# Substitutions in an antibody Fv against a Rap1a/Tai family immunity protein

The target was a Rap1a/Tai family immunity protein from Methylobacterium.

Target sequence: MSWCRLHARPLRAAFGGMLLLGMLSVPVQAAPEGETSADIIEGCNQFIKFSRKGTPPRDADKLRRVGECIGAVRTTLAFVVRDDAVCPPPHAKLVDAAIIFSLHILQHPEELRENYVVVIQSALVGAWPCRPSKSL

Starting Fv, numbered sequentially along each chain: VH: EVQLVESGGGLVQPGGSLRLSCAASGFPYSYPSPTWVRQAPGKGLEWIGYISRDGDRAYYASWAKSRSTISRDTSKNTVYLQMGSLRAEDMAVYYCARYYREGGQLSQAWGQGTTVTVSS VL: AIRMTQSPSSFSASTGDRVTITCQASESKNLGPSWYQQKPGKAPKLLIYYNDWLTSGVPSRFSGSGSGTDFTLTISSLQPEDFATYYCAQYNNSPPPELVFGGGTKVEIK

Folding the sequences together gives this model.
């Protein structure tokens, strides 16, 4: 397993010869500008709107933000599905993943300042678990 | 089904404090993170704040920040609002509300409200 | 902080009327408003979120529209149960989050 971003989670850390105590988790802080959920969410809401209405955005900035959303959501979804972290239902569409992210932000607006990959992944895991989710 | 119940309202004196509870049941999540909203008699809705899912960070309206504390007890699915230095303008019905998902769509549950009366 | 200015504050209408209520945000960078309905003595009910997404179970006569700073709630044909007070609300989309309500619009029977 590489030391960079691992797929779903670190699975194969070597126990005996590796002391990585300095790699203990640090509380998640605000992500750099351009890498936050706030940078992606508007494009995702526009993507969902145009998928529902069939009307493409005419504003060049809106078009760019839609493309950023599609890229962010598609890539994150492909990664977490490949790693068996997320199990989409049959016939799930990319816009369904964008909807999951958008609804997640309404429930957790503090995550607007967090890294969008982490937040999208968390939203998808919560909505499309590969095992029945524990209910209260 | 899903339910939110506010409690802890009643008569308080100016300068006093309140401690309200929002108890949740029937939600698909074990950690409800309701938002607090109030409404003075004959007035509009006013957001107070909420607490994050993890319970490690609370967020407040600017007017509430200096005298309010929102906390939660995940073992009881309950969120609390404490507010000090109460004034007449704090007389209101206090609601909690929470989003939840139902069939891929968003829904919102509201409690019935608990009334805080500030004696004059 | 974001401010939401809602108009009119009240008006009278008849069953069957097309009703529009406006809300203006003080900042243009936003995710679009939520709209709430409230009847006397009751908790608010969420009708619309993200500007034009209907909440589960809300009749299709309700719609949201607008962009930038100007937003509208429309009731295409007012029904007897629609006489109520309506609020817009919005989180800013910048940290830290802050939810702000408009002042409300009371729709009264003419």
């Amino acid at each position: 397993m590489s030391w960079c971003r691992l797929h779903a989670r670190p699975l194969r850390a070597a126990f005996g010869g590796m002391l990585l105590l300095g790699m203990l988790s640090v509380p998640v802080q605000a992500a750099p500008e351009g890498e936050t959920s706030a940078d992606i969410i508007e494009g995702c809401n526009q993507f969902i709107k145009f998928s529902r209405k069939g009307t493409p955005p005419r504003d060049a900035d809106k078009l760019r933000r839609v493309g950023e959303c599609i890229g962010a959501v598609r890539t994150t979804l492909a990664f977490v599905v490949r790693d068996d972290a997320v199990c989409p239902p049959p016939h799930a569409k990319l816009v369904d993943a964008a909807i999951i992210f958008s609804l997640h932000i309404l429930q957790h607006p503090e995550e607007l300042r967090e890294n969008y990959v982490v937040v999208i992944q968390s939203a998808l895991v919560g909505a499309w678990p590969c095992r029945p989710s524990k209910s209260l | 089904e899903v339910q939110l119940v506010e409690s802890g309202g009643g008569l308080v004196q100016p300068g006093g404090s309140l401690r309200l509870s929002c108890a949740a049941s029937g939600f698909p999540y074990s950690y409800p993170s309701p938002t607090w909203v109030r409404q003075a008699p004959g007035k509009g809705l006013e957001w107070i704040g909420y607490i994050s899912r993890d319970g490690d960070r609370a967020y407040y309206a600017s007017w509430a920040k200096s005298r309010s504390t929102i906390s939660r007890d995940t073992s009881k699915n309950t969120v609390y609002l404490q507010m000090g230095s109460l004034r007449a303008e704090d007389m209101a019905v206090y609601y909690c509300a929470r989003y939840y998902r139902e069939g891929g769509q968003l829904s919102q549950a509201w409690g019935q409200g608990t009334t805080v009366t500030v004696s004059s | 902080a974001i401010r939401m200015t809602q108009s009119p504050s009240s008006f009278s209408a008849s069953t069957g009327d097309r009703v529009t209520i406006t809300c203006q945000a003080s900042e243009s960078k936003n995710l679009g408003p939520s709209w709430y309905q409230q009847k006397p003595g009751k908790a608010p009910k969420l009708l619309i979120y993200y500007n034009d997404w209907l909440t589960s179970g809300v009749p299709s006569r309700f719609s949201g529209s607008g962009s930038g700073t100007d937003f509208t709630l429309t009731i295409s044909s007012l029904q007897p149960e629609d006489f109520a007070t309506y609020y817009c609300a919005q989180y800013n989309n910048s940290p830290p989050p802050e939810l702000v309500f408009g002042g409300g619009t009371k729709v009264e029977i003419k």

All structures and outcomes here were predicted computationally, and binding was never measured.

## 1. VL Y49K

Framework residue VL Tyr49, which lay against target Leu103 and Leu106, became lysine. The substitution was computed to be strongly unfavorable. No reliable binding mode emerged, probably because a charged, flexible chain was a poor replacement for a ring covering two leucines.

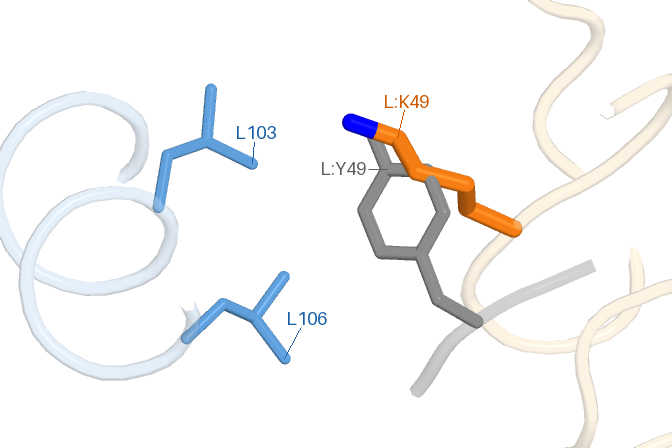
VL Y49K is shown with the old side chain gray, the new one orange, and target Leu103 and Leu106 blue. Dashes in these pictures mark polar contacts in a single prediction; some don't hold up in repeat predictions, and the text doesn't count them.

## 2. VL Y91I

Isoleucine replaced VL Tyr91, a CDR-L3 residue resting on target Pro109. This variant was superior by the score and became the running best. Ile91 only grazed target Leu106 and Pro109, so added contact did not explain the gain; a smaller side chain may have fitted more easily.

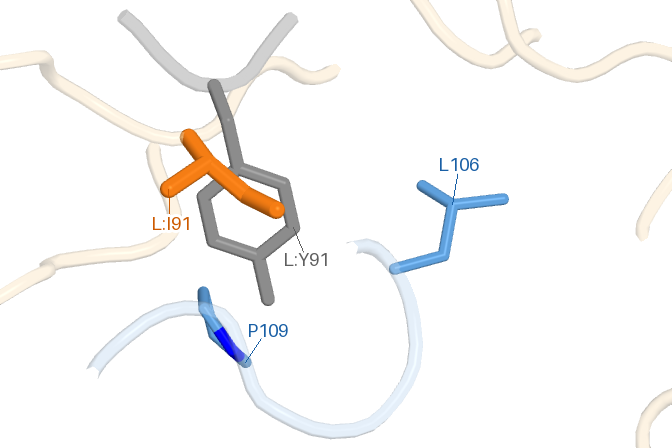
VL Y91I is shown beside target Leu106 and Pro109.

## 3. VH S30L and VL Y49D

VH Ser30, in slight contact with target Ser133 and Leu136, became leucine, while VL Tyr49, on target Leu103 and Leu106, became aspartate. The pair was expected to reduce affinity sharply. The Fv could not be placed with confidence. A charge against the leucines was the likelier cause, although neither substitution was tested alone.

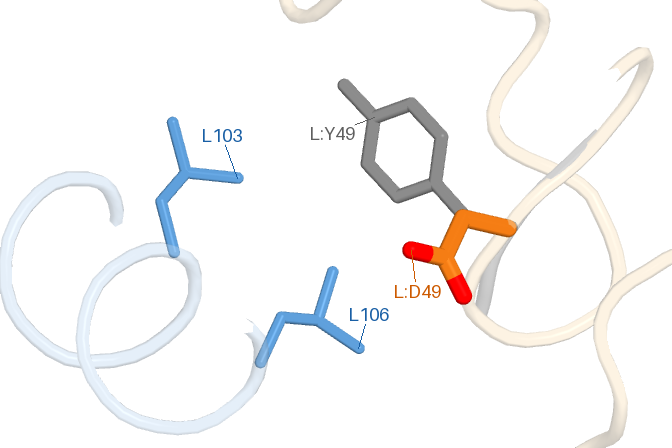
VL Y49D is overlaid on the earlier pose near target Leu103 and Leu106.

## 4. VH Y29V and VL Y50W

Valine replaced VH Tyr29, which brushed target Leu136. Tryptophan replaced VL Tyr50, which contacted target Ser102 and Leu106 and hydrogen-bonded to the Ser102 backbone. By the score, the variant was inferior to the running best.

Val29 made no lasting contact, while Trp50 met target Asn45, Ile105 and Leu106 and bonded to Ser102. Elsewhere, VH Arg53 lost its bond to target Ser122, and VH Leu106 left target Gln107. The larger ring may have strained the fit, but the two effects could not be separated.

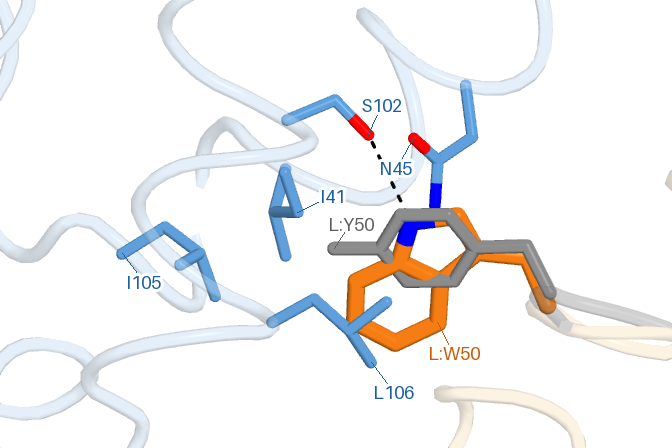
VL Y50W appears with target Asn45, Ser102, Ile105 and Leu106.

## 5. VH Y31R and VH R101Y

VH Tyr31, against target His108, became arginine, and VH Arg101, against target Leu103, became tyrosine. Together they were computed to be unfavorable. Tyr101 still reached Leu103, but Arg31 found no stable partner. The Fv shifted and lost contacts with target Ser122 and Gln107, a disturbance either substitution could have caused.

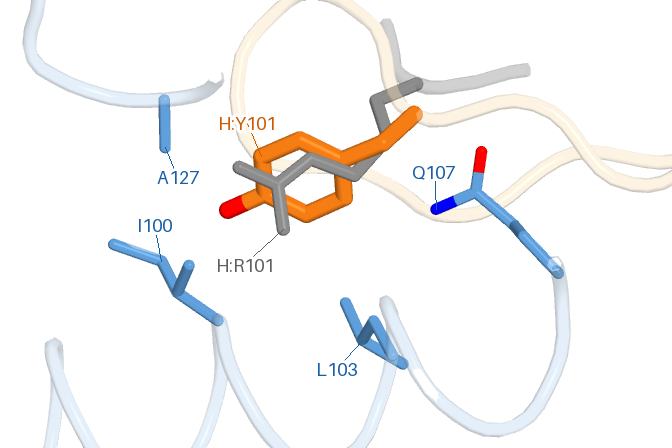
VH R101Y is drawn with target Ile100, Leu103, Gln107 and Ala127.

## 6. VH R53Y

Tyrosine replaced VH Arg53 in CDR-H2, which leaned on target His108, formed a salt bridge with Glu111 and hydrogen-bonded to Ser122. Predicted affinity was essentially unchanged, and the substitution was not kept. Tyr53 had no persistent contact, but VH Tyr29 settled against target Leu136, perhaps offsetting the loss in this background.

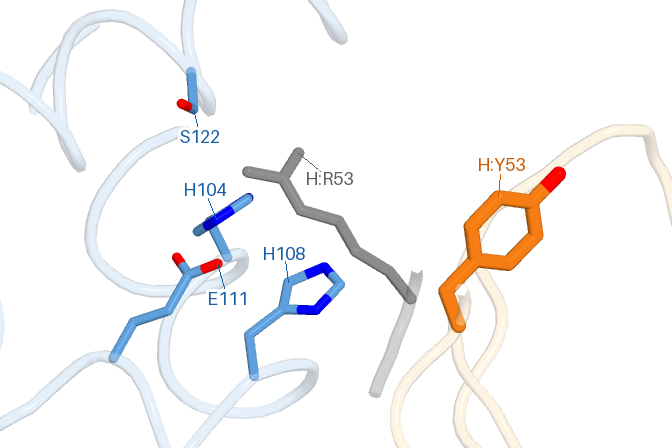
VH R53Y is shown near target His108, Glu111 and Ser122.

## 7. VL Y49P

Proline took the place of VL Tyr49 over target Leu103 and Leu106. The result was far inferior by the score. As with lysine and aspartate, no dependable complex was predicted. Since proline is uncharged, loss of the ring's packing was the simplest shared explanation.

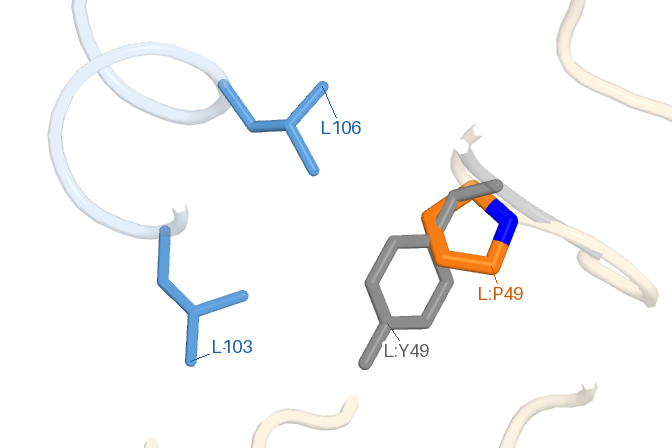
VL Y49P is superimposed on the earlier pose beside target Leu103 and Leu106.

## 8. VH G104A and VL W53T

VH Gly104 in CDR-H3, which skimmed target Leu103, became alanine. VL Trp53 in CDR-L2, which covered target Ile48 and Leu103, became threonine. This combination was expected to enhance affinity greatly, and both substitutions joined VL Y91I in the running best.

Ala104 lightly touched target Ile99 and Leu103, and Thr53 just reached target Arg52. VH Arg101 gained packing against target Ala127, while VH Leu106 left target Gln107. Removing a bulky ring or stiffening CDR-H3 may have improved the seating, but neither change was isolated.

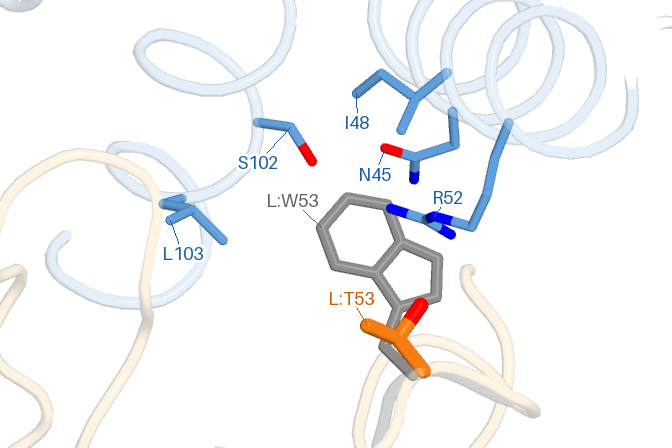
VL W53T appears with target Ile48, Arg52 and Leu103.

## 9. VH R53Y

The same substitution as in variant 6 was made in the new running best, where VH Arg53 contacted target His108, paired with Glu111 and made a backbone hydrogen bond with Glu110. It was computed to be highly unfavorable. No trustworthy pose remained, suggesting that the interface had come to depend more on this arginine.

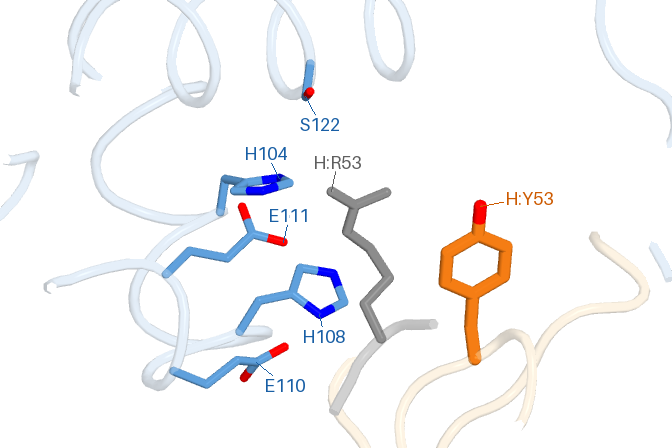
VH R53Y is overlaid on the earlier pose with target His108, Glu110 and Glu111.

## 10. VH Y50Q and VL N93I

Glutamine replaced VH Tyr50, which lay across target Pro109 and Glu110 and hydrogen-bonded to Glu110 and the Gln107 backbone. Isoleucine replaced VL Asn93, which grazed target Ala38 and Leu112. A large reduction in affinity was expected. Gln50 kept only the Pro109 contact, while Ile93 touched the same residues as before. The lost hydrogen bonds were a plausible cause, though Ile93 may have contributed.

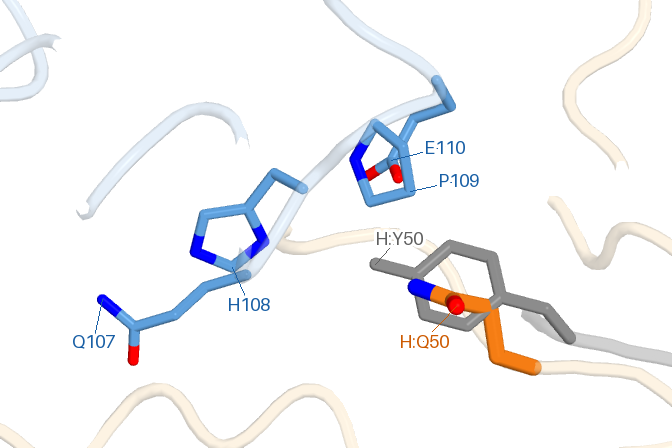
VH Y50Q is drawn beside target Gln107, Pro109 and Glu110.

## 11. VH Y50N

VH Tyr50, the CDR-H2 partner of target Gln107, Pro109 and Glu110, was changed alone to asparagine. The variant was inferior by the score. Asn50 retained only a hydrogen bond to Glu110. VH Ser33 gained a bond to target His108, but VL Pro97 lost its packing against target Pro109. A small amide apparently could not supply the ring's surface and reach.

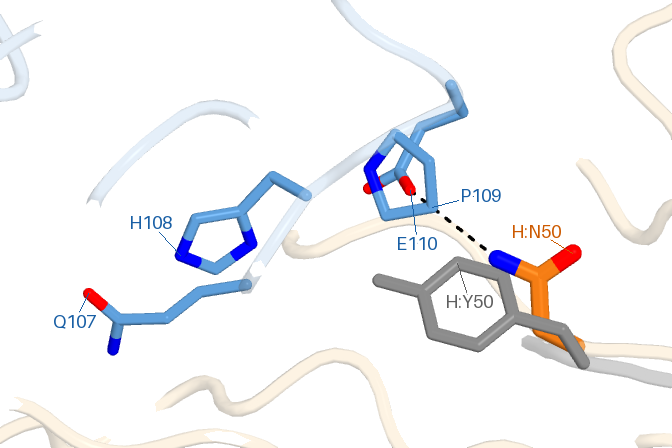
VH Y50N is shown with target Gln107, His108, Pro109 and Glu110.

## 12. VH Y29L and VH Q105W

VH Tyr29, in marginal contact with target Gln107 and Leu136, became leucine, and VH Gln105, which brushed target Leu103, became tryptophan. The computed effect was strongly unfavorable. Neither new residue held a contact. The Fv moved, separating VH Arg53 from target His108 and Glu111, and VH Arg101 from target Ala127. These indirect losses probably mattered, whichever substitution triggered them.

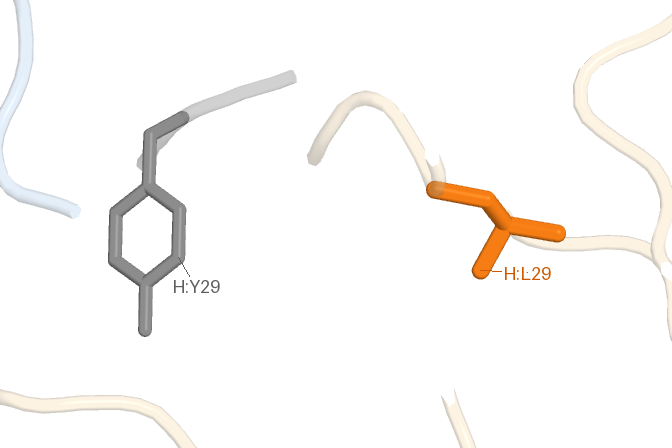
VH Y29L is shown with the old binder laid onto the new pose and no target residue near enough to draw.

## 13. VH Y29F

Phenylalanine replaced VH Tyr29 in CDR-H1, at the fringe of target Gln107 and Leu136. The variant was comparable by the score, and the running best stood. Phe29 made no consistent contact, suggesting that the hydroxyl and its light contacts contributed little.

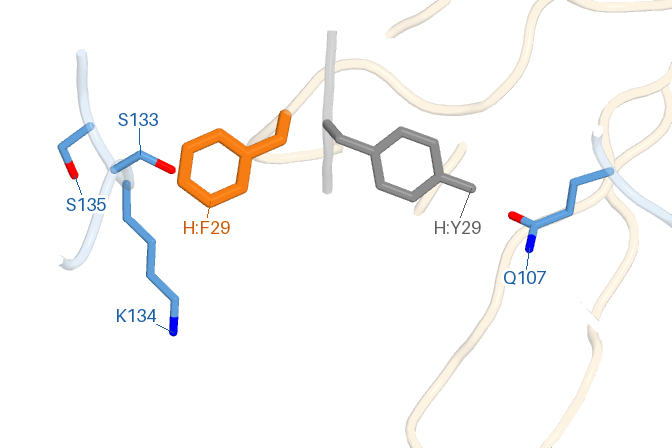
VH Y29F appears near target Gln107, Ser133, Lys134 and Ser135.

## 14. VL P97L

VL Pro97 in CDR-L3, which sat against target Pro109 and Glu110, became leucine. The substitution was computed to be favorable and was carried forward. Leu97 kept both contacts. VL Asn93 gained a hydrogen bond to the target Pro109 backbone and packing against Leu112, while VL Pro95 left target Arg113. Releasing proline's backbone constraint may have let the loop fit more closely.

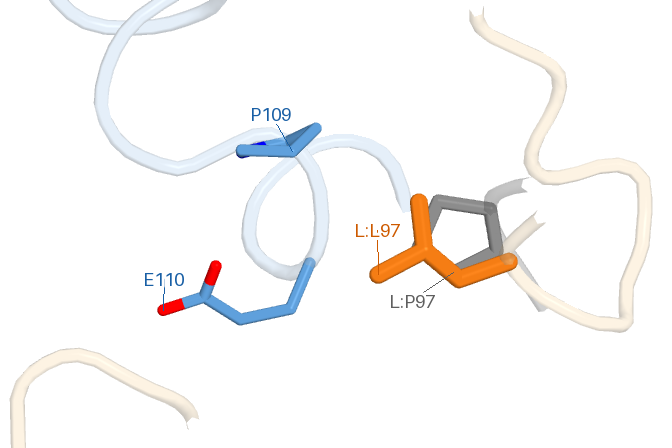
VL P97L is drawn with target Pro109 and Glu110.

## 15. VL Y50R

Arginine replaced VL Tyr50 in CDR-L2, which contacted target Asn45, Ser102 and Leu106 and bonded to the Ser102 backbone. This was expected to reduce affinity. Arg50 lay against target Asn45 and Ile48 and bonded to Ser102. VL Leu31 gained contact with target Ile105, and VL Asp52 formed a salt bridge with target Arg52. These gains apparently did not repay the loss of Leu106 packing and the backbone bond, a bond that tryptophan had also lacked.

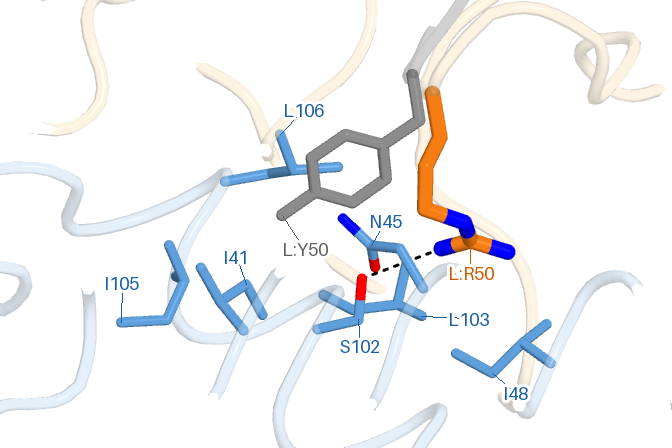
VL Y50R is shown among target Asn45, Ile48, Ser102 and Leu106.

## 16. VH L106I

VH Leu106 in CDR-H3, nestled against target Leu103 and Leu106, became isoleucine. By the score, this variant was inferior and was not kept. Ile106 touched both leucines and target Ser102, but the Fv shifted. Despite new contacts elsewhere, VH Tyr50 lost its bond to the target Gln107 backbone, VH Ser52 left target Glu110, and VH Arg101 left target Leu103. Branching nearer the backbone may have forced this rearrangement.

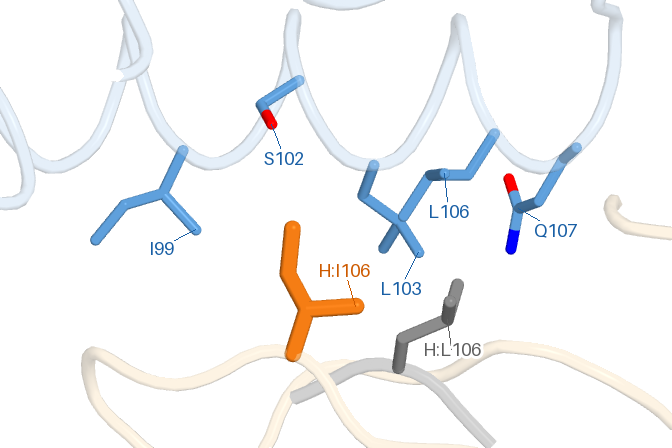
VH L106I appears with target Ser102, Leu103 and Leu106.

## The final design and what the predictions favored

The overall best was variant 14, carrying VH G104A and VL W53T, Y91I and P97L. It was far superior to the starting Fv by the score, and its interface was predicted with confidence.

Final sequence: VH: EVQLVESGGGLVQPGGSLRLSCAASGFPYSYPSPTWVRQAPGKGLEWIGYISRDGDRAYYASWAKSRSTISRDTSKNTVYLQMGSLRAEDMAVYYCARYYREGAQLSQAWGQGTTVTVSS VL: AIRMTQSPSSFSASTGDRVTITCQASESKNLGPSWYQQKPGKAPKLLIYYNDTLTSGVPSRFSGSGSGTDFTLTISSLQPEDFATYYCAQINNSPPLELVFGGGTKVEIK

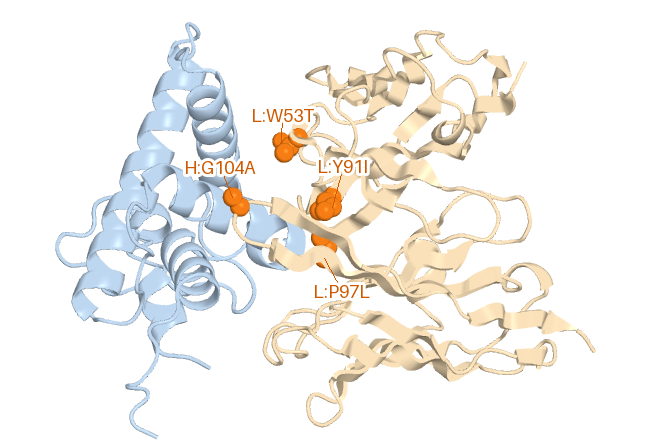
The final complex is shown with the target pale blue, the binder pale orange, and side chains that differ from the start as orange spheres.

The predictions favored a binder that engaged two adjoining target surfaces. On the hydrophobic helix face around target Leu103 and Leu106, they preferred an aromatic ring at VL 49, leucine at VH 106, and a tyrosine at VL 50 able to reach the target Ser102 backbone. Along the more polar target stretch from Gln107 to Glu111, they preferred tyrosine at VH 50 for both packing and hydrogen bonding and, in the later background, arginine at VH 53 opposite Glu111. Aliphatic side chains at VL 91 and VL 97 suited target Pro109, and threonine at VL 53 with alanine at VH 104 was favored as a pair.

The predictions argued against charge or proline at VL 49, amides at VH 50, arginine at VL 50 and isoleucine at VH 106. Extra contacts were a poor trade when they came at the cost of the tyrosines' hydrogen bonds to the target backbone.